# Nanobody substitutions against a threonine/serine exporter family protein

The target was a threonine/serine exporter family protein from *Enterocloster aldenensis*, possibly a single domain of it.

Target: MEVSRYLDLFVDIGQAMLEAGAGIHRVEDTIYRLCGAYGLGRADIFAIRSLILVTIREDTGKSYTDSRRIYGIGTNMARLEELNALSRYICRERPEAAEIDSEKGRMRGEEDEGKI

Starting nanobody, numbered sequentially along the chain: QVQLVESGGGLVQAGGSLRLSCAVSGRTADIFHIGWFRQAPGKEREFVATIGTFWGNTLYADSVKGRFTISRDTAKNMVFLQMNSLKIEDTALYYCAVATKLSSSRRRDPDFYAYWGQGTQVTVSS

Modelled complex:
Amino acid sequence: MEVSRYLDLFVDIGQAMLEAGAGIHRVEDTIYRLCGAYGLGRADIFAIRSLILVTIREDTGKSYTDSRRIYGIGTNMARLEELNALSRYICRERPEAAEIDSEKGRMRGEEDEGKI
Amino acid sequence: QVQLVESGGGLVQAGGSLRLSCAVSGRTADIFHIGWFRQAPGKEREFVATIGTFWGNTLYADSVKGRFTISRDTAKNMVFLQMNSLKIEDTALYYCAVATKLSSSRRRDPDFYAYWGQGTQVTVSS
């Protein structure tokens, strides 16, 4: 349960990096490092311009897969710097999924500050 | 390591509009939340709005929801607060502030924010 939530968040970061113009190897390496920081298991990561595919295999034999279709790629160096800093922070501090998720979803942020 | 300079304050009639700007410089890549706070004389500093740097998630105080809009220009490291339908009770010194940590529960807490600007005065007259 928690593995798939972290996997989803880490693929979101990889997707944002790719959309901002990061090279394929950097995207794969970032997702790999994020997964490693939380001990999610063995990550097999495949990215191309149109697709990110990640499979996590735990030592128990359980596996989790997430895929993300990518519709557009731009160039945004400031965004890439922010995403790299975010990934380093997450690897270092290992915040709970809820803290990483705190910025996600514009609709939630506009509704109510009291939702926990 | 981070400097913030607010601008755009001034005197405006009730019902009017004003746009505040915050220029953020220095080590900006480690900033995860950017917020606006305000302080009226004799009152404590009050949360107004915040925006996340990653996905742009926004959060507003109930007293300003629907009237104020926070936005960000990532390329220029600028954050804005568009204030519409201003009321006399919006009169305050407005600060921008940045947080270098992630939190879901502390985004409204002034003590969560590490760096602050000097403030810009907004005065709403009848």
């Amino acid at each position: 349960m928690e593995v798939s939530r972290y996997l989803d968040l880490f693929v979101d970061i990889g997707q944002a990096m790719l959309e901002a113009g990061a090279g394929i190897h950097r995207v794969e390496d970032t997702i790999y490092r994020l997964c490693g920081a939380y001990g999610l298991g063995r990550a097999d990561i495949f990215a191309i311009r149109s697709l990110i595919l990640v499979t996590i295999r735990e030592d128990t034999g359980k596996s989790y897969t997430d895929s993300r279709r990518i519709y557009g790629i731009g160039t945004n160096m400031a965004r890439l710097e922010e995403l790299n800093a975010l990934s380093r922070y997450i690897c270092r501090e290992r915040p709970e999924a809820a803290e990483i998720d705190s910025e996600k979803g514009r609709m939630r942020g506009e509704e109510d500050e009291g939702k926990i | 390591q981070v400097q913030l300079v607010e601008s755009g304050g001034g005197l405006v009639q009730a019902g009017g509009s004003l746009r505040l700007s915050c220029a953020v410089s220095g080590r900006t890549a480690d900033i995860f939340h950017i917020g606006w706070f305000r302080q009226a004389p004799g009152k404590e500093r009050e949360f107004v709005a915040t925006i996340g740097t990653f996905w742009g998630n926004t959060l507003y105080a109930d007293s300003v929801k629907g009237r104020f809009t926070i936005s960000r220009d990532t390329a220029k490291n600028m954050v804005f607060l568009q204030m519409n339908s201003l009321k006399i009770e919006d009169t305050a010194l407005y600060y921008c502030a940045v947080a270098t940590k992630l939190s879901s529960s502390r985004r409204r807490d002034p003590d969560f924010y590490a760096y602050w600007g000097q403030g810009t005065q907004v005065t709403v007259s009848s």

All structures and binding outcomes here were predicted from modeled complexes, not measured.

## Tyrosines in place of Ala29 and Leu102

The binder's Ala29, in CDR1, lay against target Glu81. Its Leu102, in CDR3, contacted target Tyr89 and hydrogen-bonded to it through the backbone. Versus the running best, the starting design, the variant with tyrosine at both was predicted to be a far weaker binder. No reliable pose emerged. Either ring may have been too bulky.

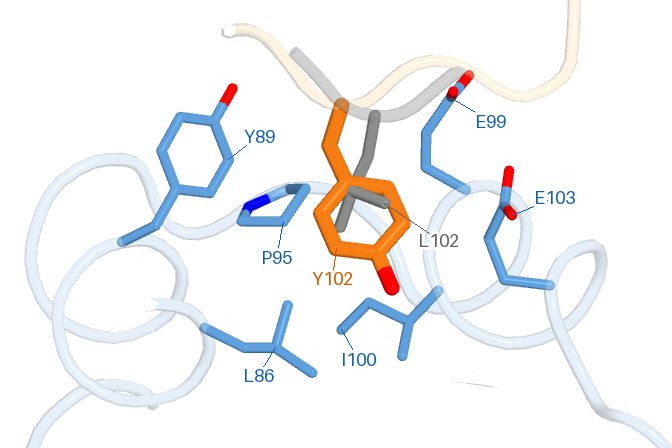
Tyrosine in place of Leu102 near target Leu86, Tyr89 and Ile100, with the old side chain gray, the new one orange and target residues blue. Only one of the repeated predictions is pictured each time, with dashes for its possible hydrogen bonds; some don't hold up in repeat predictions, and the text doesn't count them.

## Arginine in place of Phe54

Phe54, in the binder's CDR2, rested on target Leu86 and Glu103, with backbone hydrogen bonds to Arg79 and Glu103. With arginine applied, predicted binding was greatly reduced. The complex could not be modeled confidently. A positive charge probably fit poorly between the target's greasy Leu86 and positive Arg79.

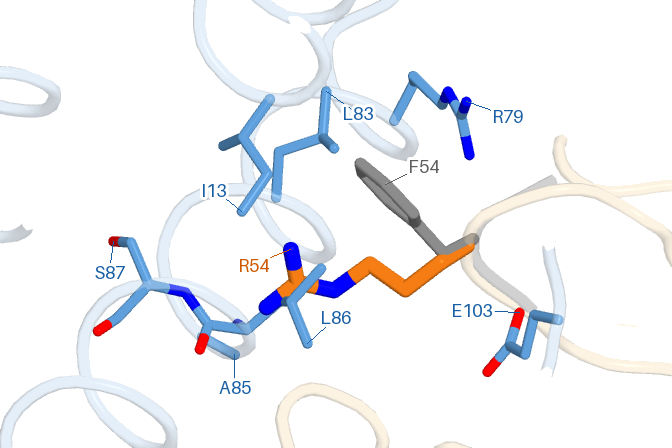
Arginine in place of Phe54, laid onto the earlier pose near target Arg79, Leu86 and Glu103.

## Aspartate in place of Ser103, threonine in place of Arg108

In CDR3, the binder's Ser103 hydrogen-bonded to target Glu99, while its Arg108 touched target Glu113 and bonded to that residue's backbone. With both substitutions, predicted binding weakened sharply, leaving no trustworthy pose. Adding a negative charge and removing a positive one plausibly both hurt against this acidic stretch.

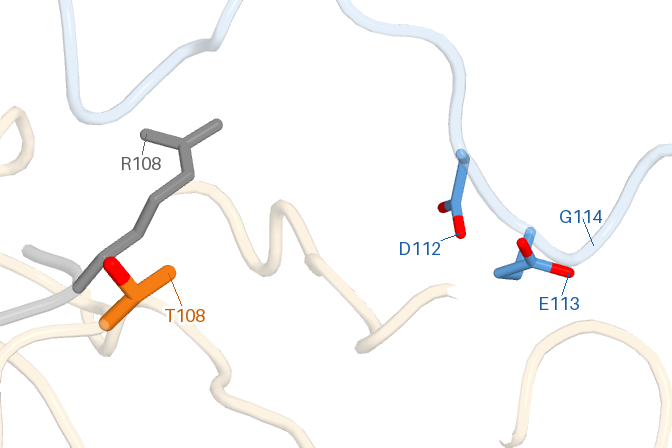
Threonine in place of Arg108, near target Asp112 and Glu113.

## Valine in place of Ala29, arginine in place of Gly56

The binder's Ala29 touched target Glu81, and its CDR2 Gly56 only grazed target Glu103. Versus the running best, this variant was computed to be a much weaker binder. Its placement was uncertain. Losing glycine may have strained the loop, though valine could also have been responsible.

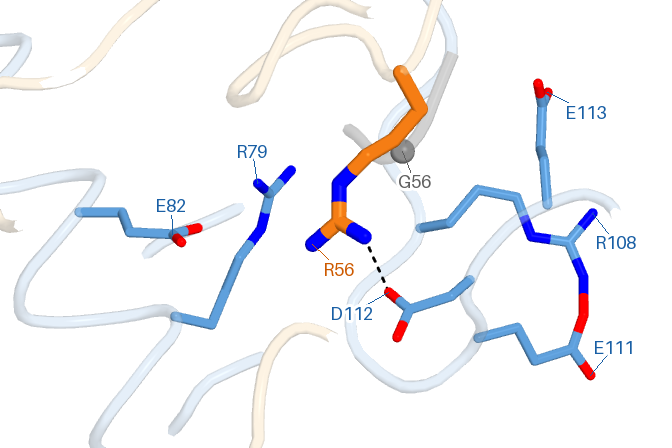
Arginine in place of Gly56, with target Arg79, Glu82 and Asp112.

## Tyrosine in place of His33, lysine in place of Ser104

The binder's CDR1 His33 leaned on target Glu103. Its CDR3 Ser104 touched target Ser102 and bonded to Glu99 through both backbone and side chain. With these substitutions applied, predicted binding was enhanced, and the variant became the running best.

Tyr33 kept the Glu103 contact and added a hydrogen bond to target Ser102, perhaps thanks to its longer reach. The binder's Lys104 retained the backbone bond and Ser102 contact but formed no salt bridge. Nearby, binder Leu102 reached target Ile100, while binder Ser103 let go of Glu99. Neither substitution could be credited alone.

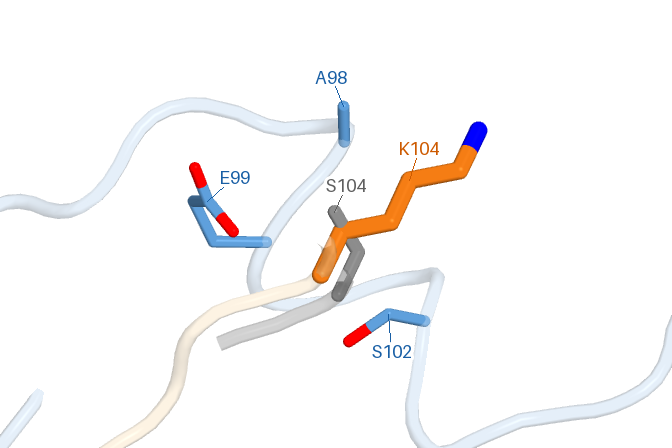
Lysine in place of Ser104, beside target Ala98, Glu99 and Ser102.

## Tyrosine in place of Phe54

The binder's Phe54 now nestled among target Glu82, Leu83, Leu86 and Glu103. With tyrosine there, modeled binding weakened greatly. The backbone hydrogen bonds survived, but the ring no longer pressed against Leu83 or Glu103. This partly hydrophobic site probably had little room for a polar hydroxyl.

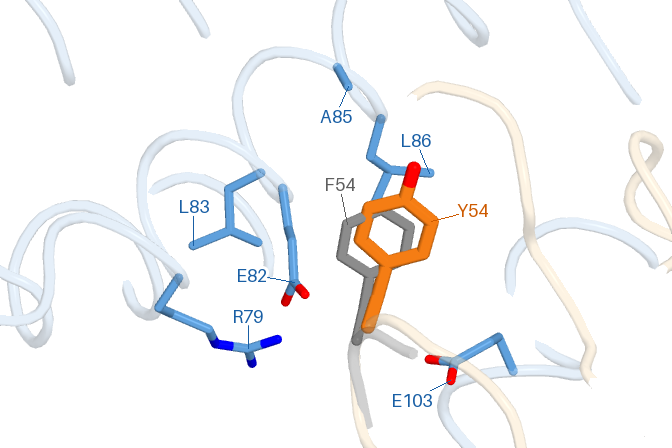
Tyrosine in place of Phe54, among target Glu82, Leu83, Leu86 and Glu103.

## Glutamate in place of Ala29

The binder's Ala29 still sat against target Glu81. Versus the running best, the glutamate variant was predicted to be the weaker binder. Glu29 found no lasting contact, possibly because the two carboxylates repelled each other.

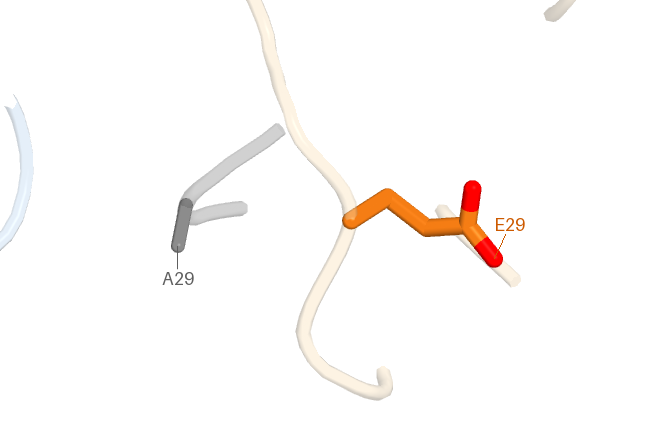
Glutamate in place of Ala29, with the old binder laid onto the new pose and no target residue near enough to draw.

## Asparagine in place of Lys104

The binder's Lys104 touched target Ser102 and made a backbone hydrogen bond to Glu99. With asparagine applied, predicted binding was roughly maintained, and the running best kept its lysine.

The pose shifted, and Asn104 settled against Glu99 with an added backbone-to-backbone bond. Binder Tyr33 moved from target Ser102 and Glu103 to Asp101. The lysine's charge was apparently dispensable.

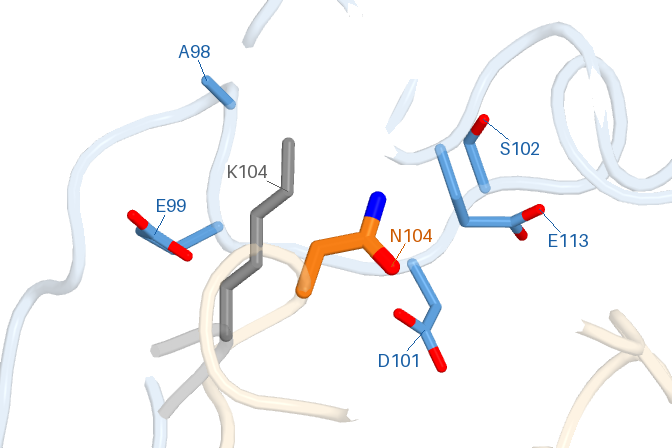
Asparagine in place of Lys104, near target Glu99, Asp101 and Ser102.

## Methionine in place of Phe54, alanine in place of Lys104

The binder's Phe54 filled the site around target Leu83 and Leu86, and its Lys104 contacted target Glu99 and Ser102. With both substitutions, predicted binding improved, giving a new running best.

Met54 preserved all of the phenylalanine's contacts, while Ala104 simply rested on Glu99. The backbone bond to target Ser102 made by binder Asn57 gave way to one from binder Ser103. Flexible, nonpolar methionine may have suited a site that disfavored arginine and tyrosine, but its contribution was not separated from alanine's.

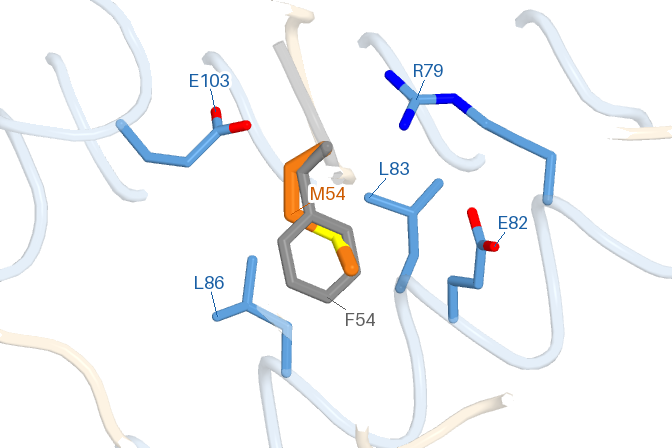
Methionine in place of Phe54, among target Arg79, Glu82, Leu83, Leu86 and Glu103.

## Alanine in place of Trp55, isoleucine in place of Leu102

The binder's CDR2 Trp55 spanned target Ile13, Leu86, Glu103 and Lys104, and its Leu102 touched target Tyr89, Glu99 and Ile100. Versus the running best, this variant was expected to be a far weaker binder. No dependable pose was found. Removing the broad indole seemed the likelier cause, being much the larger change.

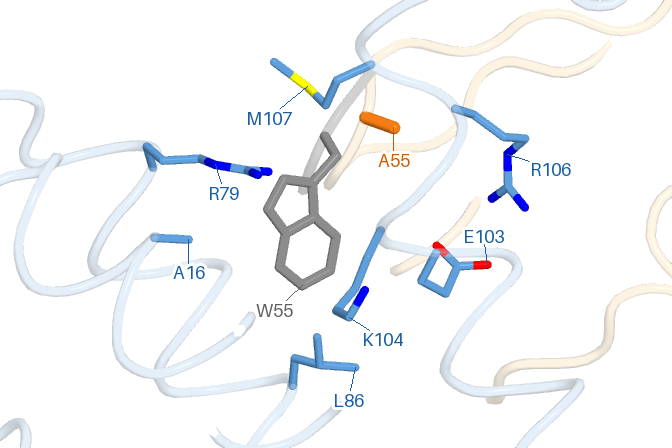
Alanine in place of Trp55, near target Leu86, Glu103 and Lys104.

## Arginine in place of Tyr33, serine in place of Thr53

The binder's Tyr33 bonded to target Ser102 and lay on Glu103, which also hydrogen-bonded to the backbone of binder Thr53 in CDR2. With both substitutions applied, predicted binding was reduced.

Arg33 formed a salt bridge with Glu103, but Ser53 merely brushed the target. Binder Met54 and Ser103 also lost backbone bonds to target Glu103 and Ser102, respectively. The salt bridge apparently did not offset these losses.

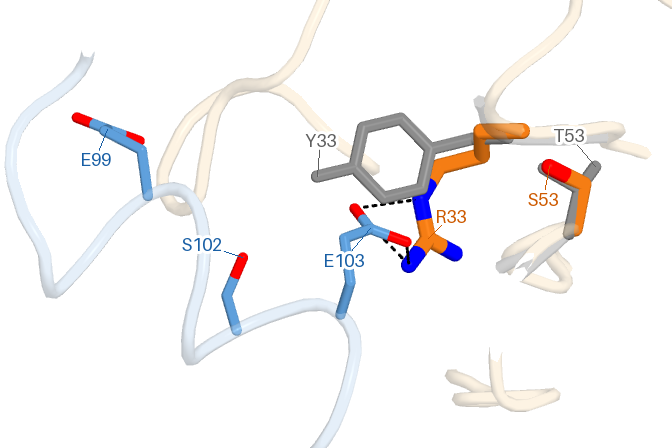
Arginine in place of Tyr33 and serine in place of Thr53, with target Glu99, Ser102 and Glu103.

## Histidine in place of Arg107

The binder's CDR3 Arg107 hydrogen-bonded to the backbone of target Ser102. With histidine, modeled binding held about steady, and the running best was unchanged. His107 hardly reached Ser102, but in a shifted pose binder Asn57 bonded to the backbone of target Glu103 and Lys104, which may have compensated.

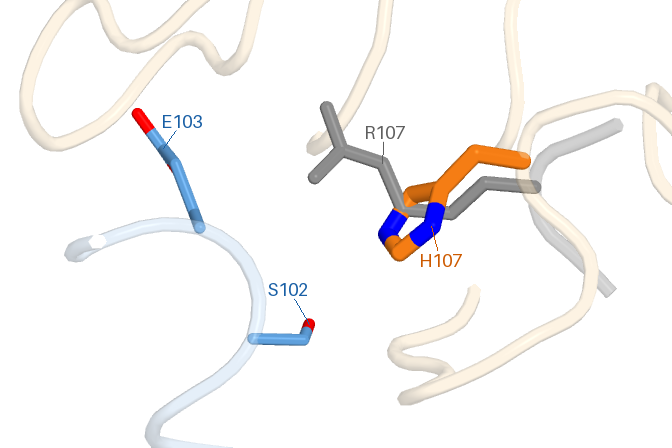
Histidine in place of Arg107, near target Ser102 and Glu103.

## Isoleucine in place of Leu102

The binder's Leu102 lay against target Tyr89, Glu99 and Ile100. Versus the running best, the isoleucine variant was predicted to be the stronger binder, and it was carried forward.

Ile102 kept the Tyr89 and Ile100 contacts and the backbone bond to Tyr89. The pose shifted: binder Tyr33 engaged target Asp101 and binder Trp55 reached target Ala16, while several contacts with target Glu103 disappeared. Isoleucine's branching may have seated the loop better on this hydrophobic patch. The result also implicated Ala55 in the earlier paired loss.

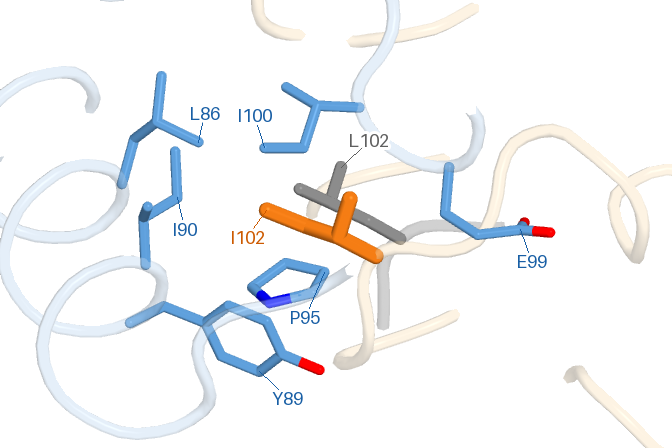
Isoleucine in place of Leu102, near target Leu86, Tyr89, Ile90 and Ile100.

## Proline in place of Ser103

The binder's Ser103 was again hydrogen-bonded to target Glu99. With proline applied, predicted binding was sharply reduced. Pro103 only skimmed target Tyr89 and Glu99, the pose moved, and binder Arg107 lost a salt bridge to target Asp101. Proline cannot donate a hydrogen bond and probably distorted the loop as well.

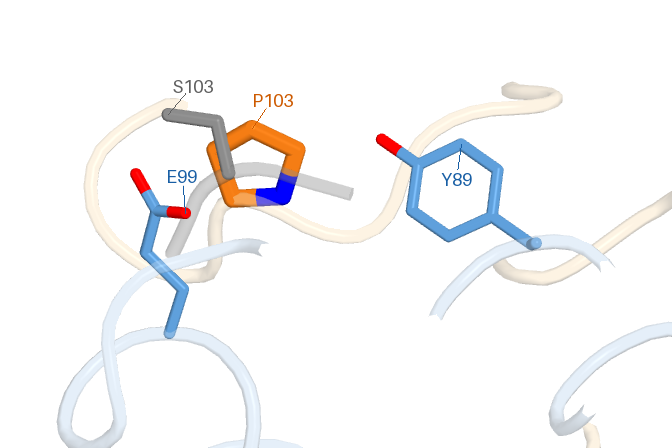
Proline in place of Ser103, beside target Tyr89 and Glu99.

## Tyrosine in place of Trp55, aspartate in place of Asn57

The binder's Trp55 now covered target Asp12, Ile13, Ala16, Asp101 through Glu103, and Arg106. Its Asn57 bonded to the backbone of target Ser102 and touched Arg106. With both substitutions, computed binding weakened greatly.

In an altered pose, Tyr55 touched only target Glu103, Lys104 and Met107. Asp57 gained a salt bridge to Arg106 but sat near the like-charged Glu103, and binder Tyr33 and Arg107 released target Asp101. The smaller ring and the repulsion could both have contributed.

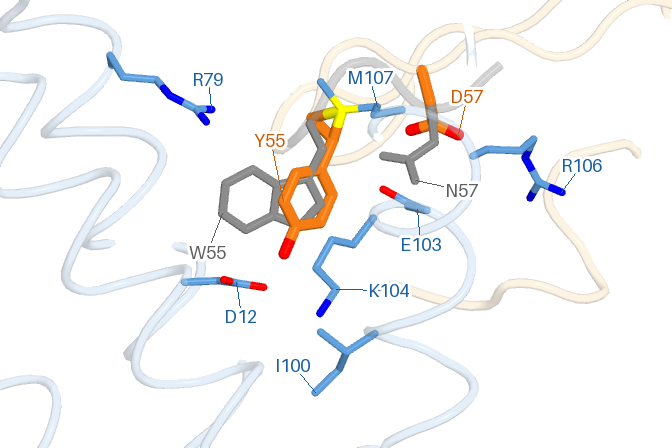
Tyrosine in place of Trp55 and aspartate in place of Asn57, near target Glu103, Lys104, Arg106 and Met107.

## Glutamate in place of Thr53, serine in place of Leu59

In CDR2, the binder's Thr53 made a backbone hydrogen bond to target Arg79, and its Leu59 scarcely touched target Asp112. Versus the running best, this variant was predicted to be a much weaker binder. It had no convincing pose. Glu53 may have been repelled by target Glu82, although the substitutions were not separated.

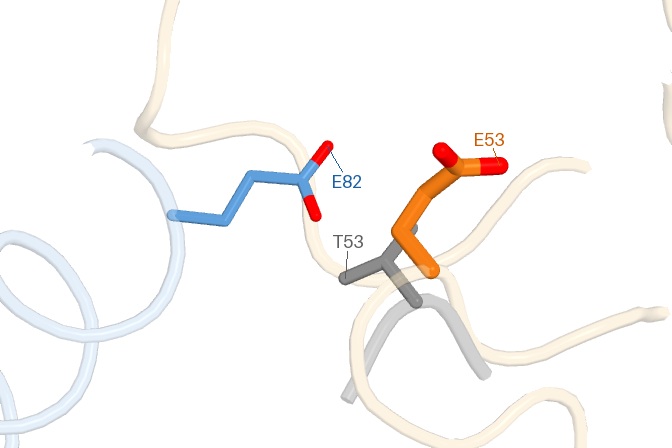
Glutamate in place of Thr53 and serine in place of Leu59, with target Glu82.

## What the predictions favor

The best design overall carried Tyr33, Met54, Ile102 and Ala104. It had a confidently modeled interface and was predicted to bind far better than the start.

Final sequence: QVQLVESGGGLVQAGGSLRLSCAVSGRTADIFYIGWFRQAPGKEREFVATIGTMWGNTLYADSVKGRFTISRDTAKNMVFLQMNSLKIEDTALYYCAVATKISASRRRDPDFYAYWGQGTQVTVSS

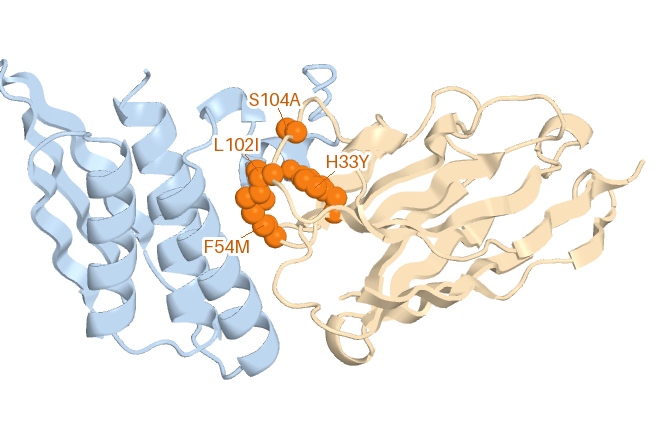
The whole final complex, with the target pale blue, the binder pale orange and side chains that differ from the start as orange spheres.

The predictions favor hydrophobic side chains over the target's Leu86, Tyr89 and Ile100, supplied by binder Phe32, Met54 and Ile102. They also favor keeping the broad ring of binder Trp55, which stretched from target Ile13 to Arg106.

Around that core, the target's acidic residues appear to want hydrogen-bond donors and well-placed positive charges. Binder Tyr33 and Arg107 met target Asp101, the loop from binder Ser103 to Ser105 held target Glu99, and framework Arg72 paired with target Glu82. Binder positions 104 and 107 tolerated change, and a new salt bridge did not guarantee a gain.

The models argue against arginine or tyrosine at binder position 54, proline at 103 and glutamate at 29. On less direct evidence from paired substitutions, they also discourage shrinking Trp55, replacing Gly56, or adding negative charges at binder positions 53, 57 and 103.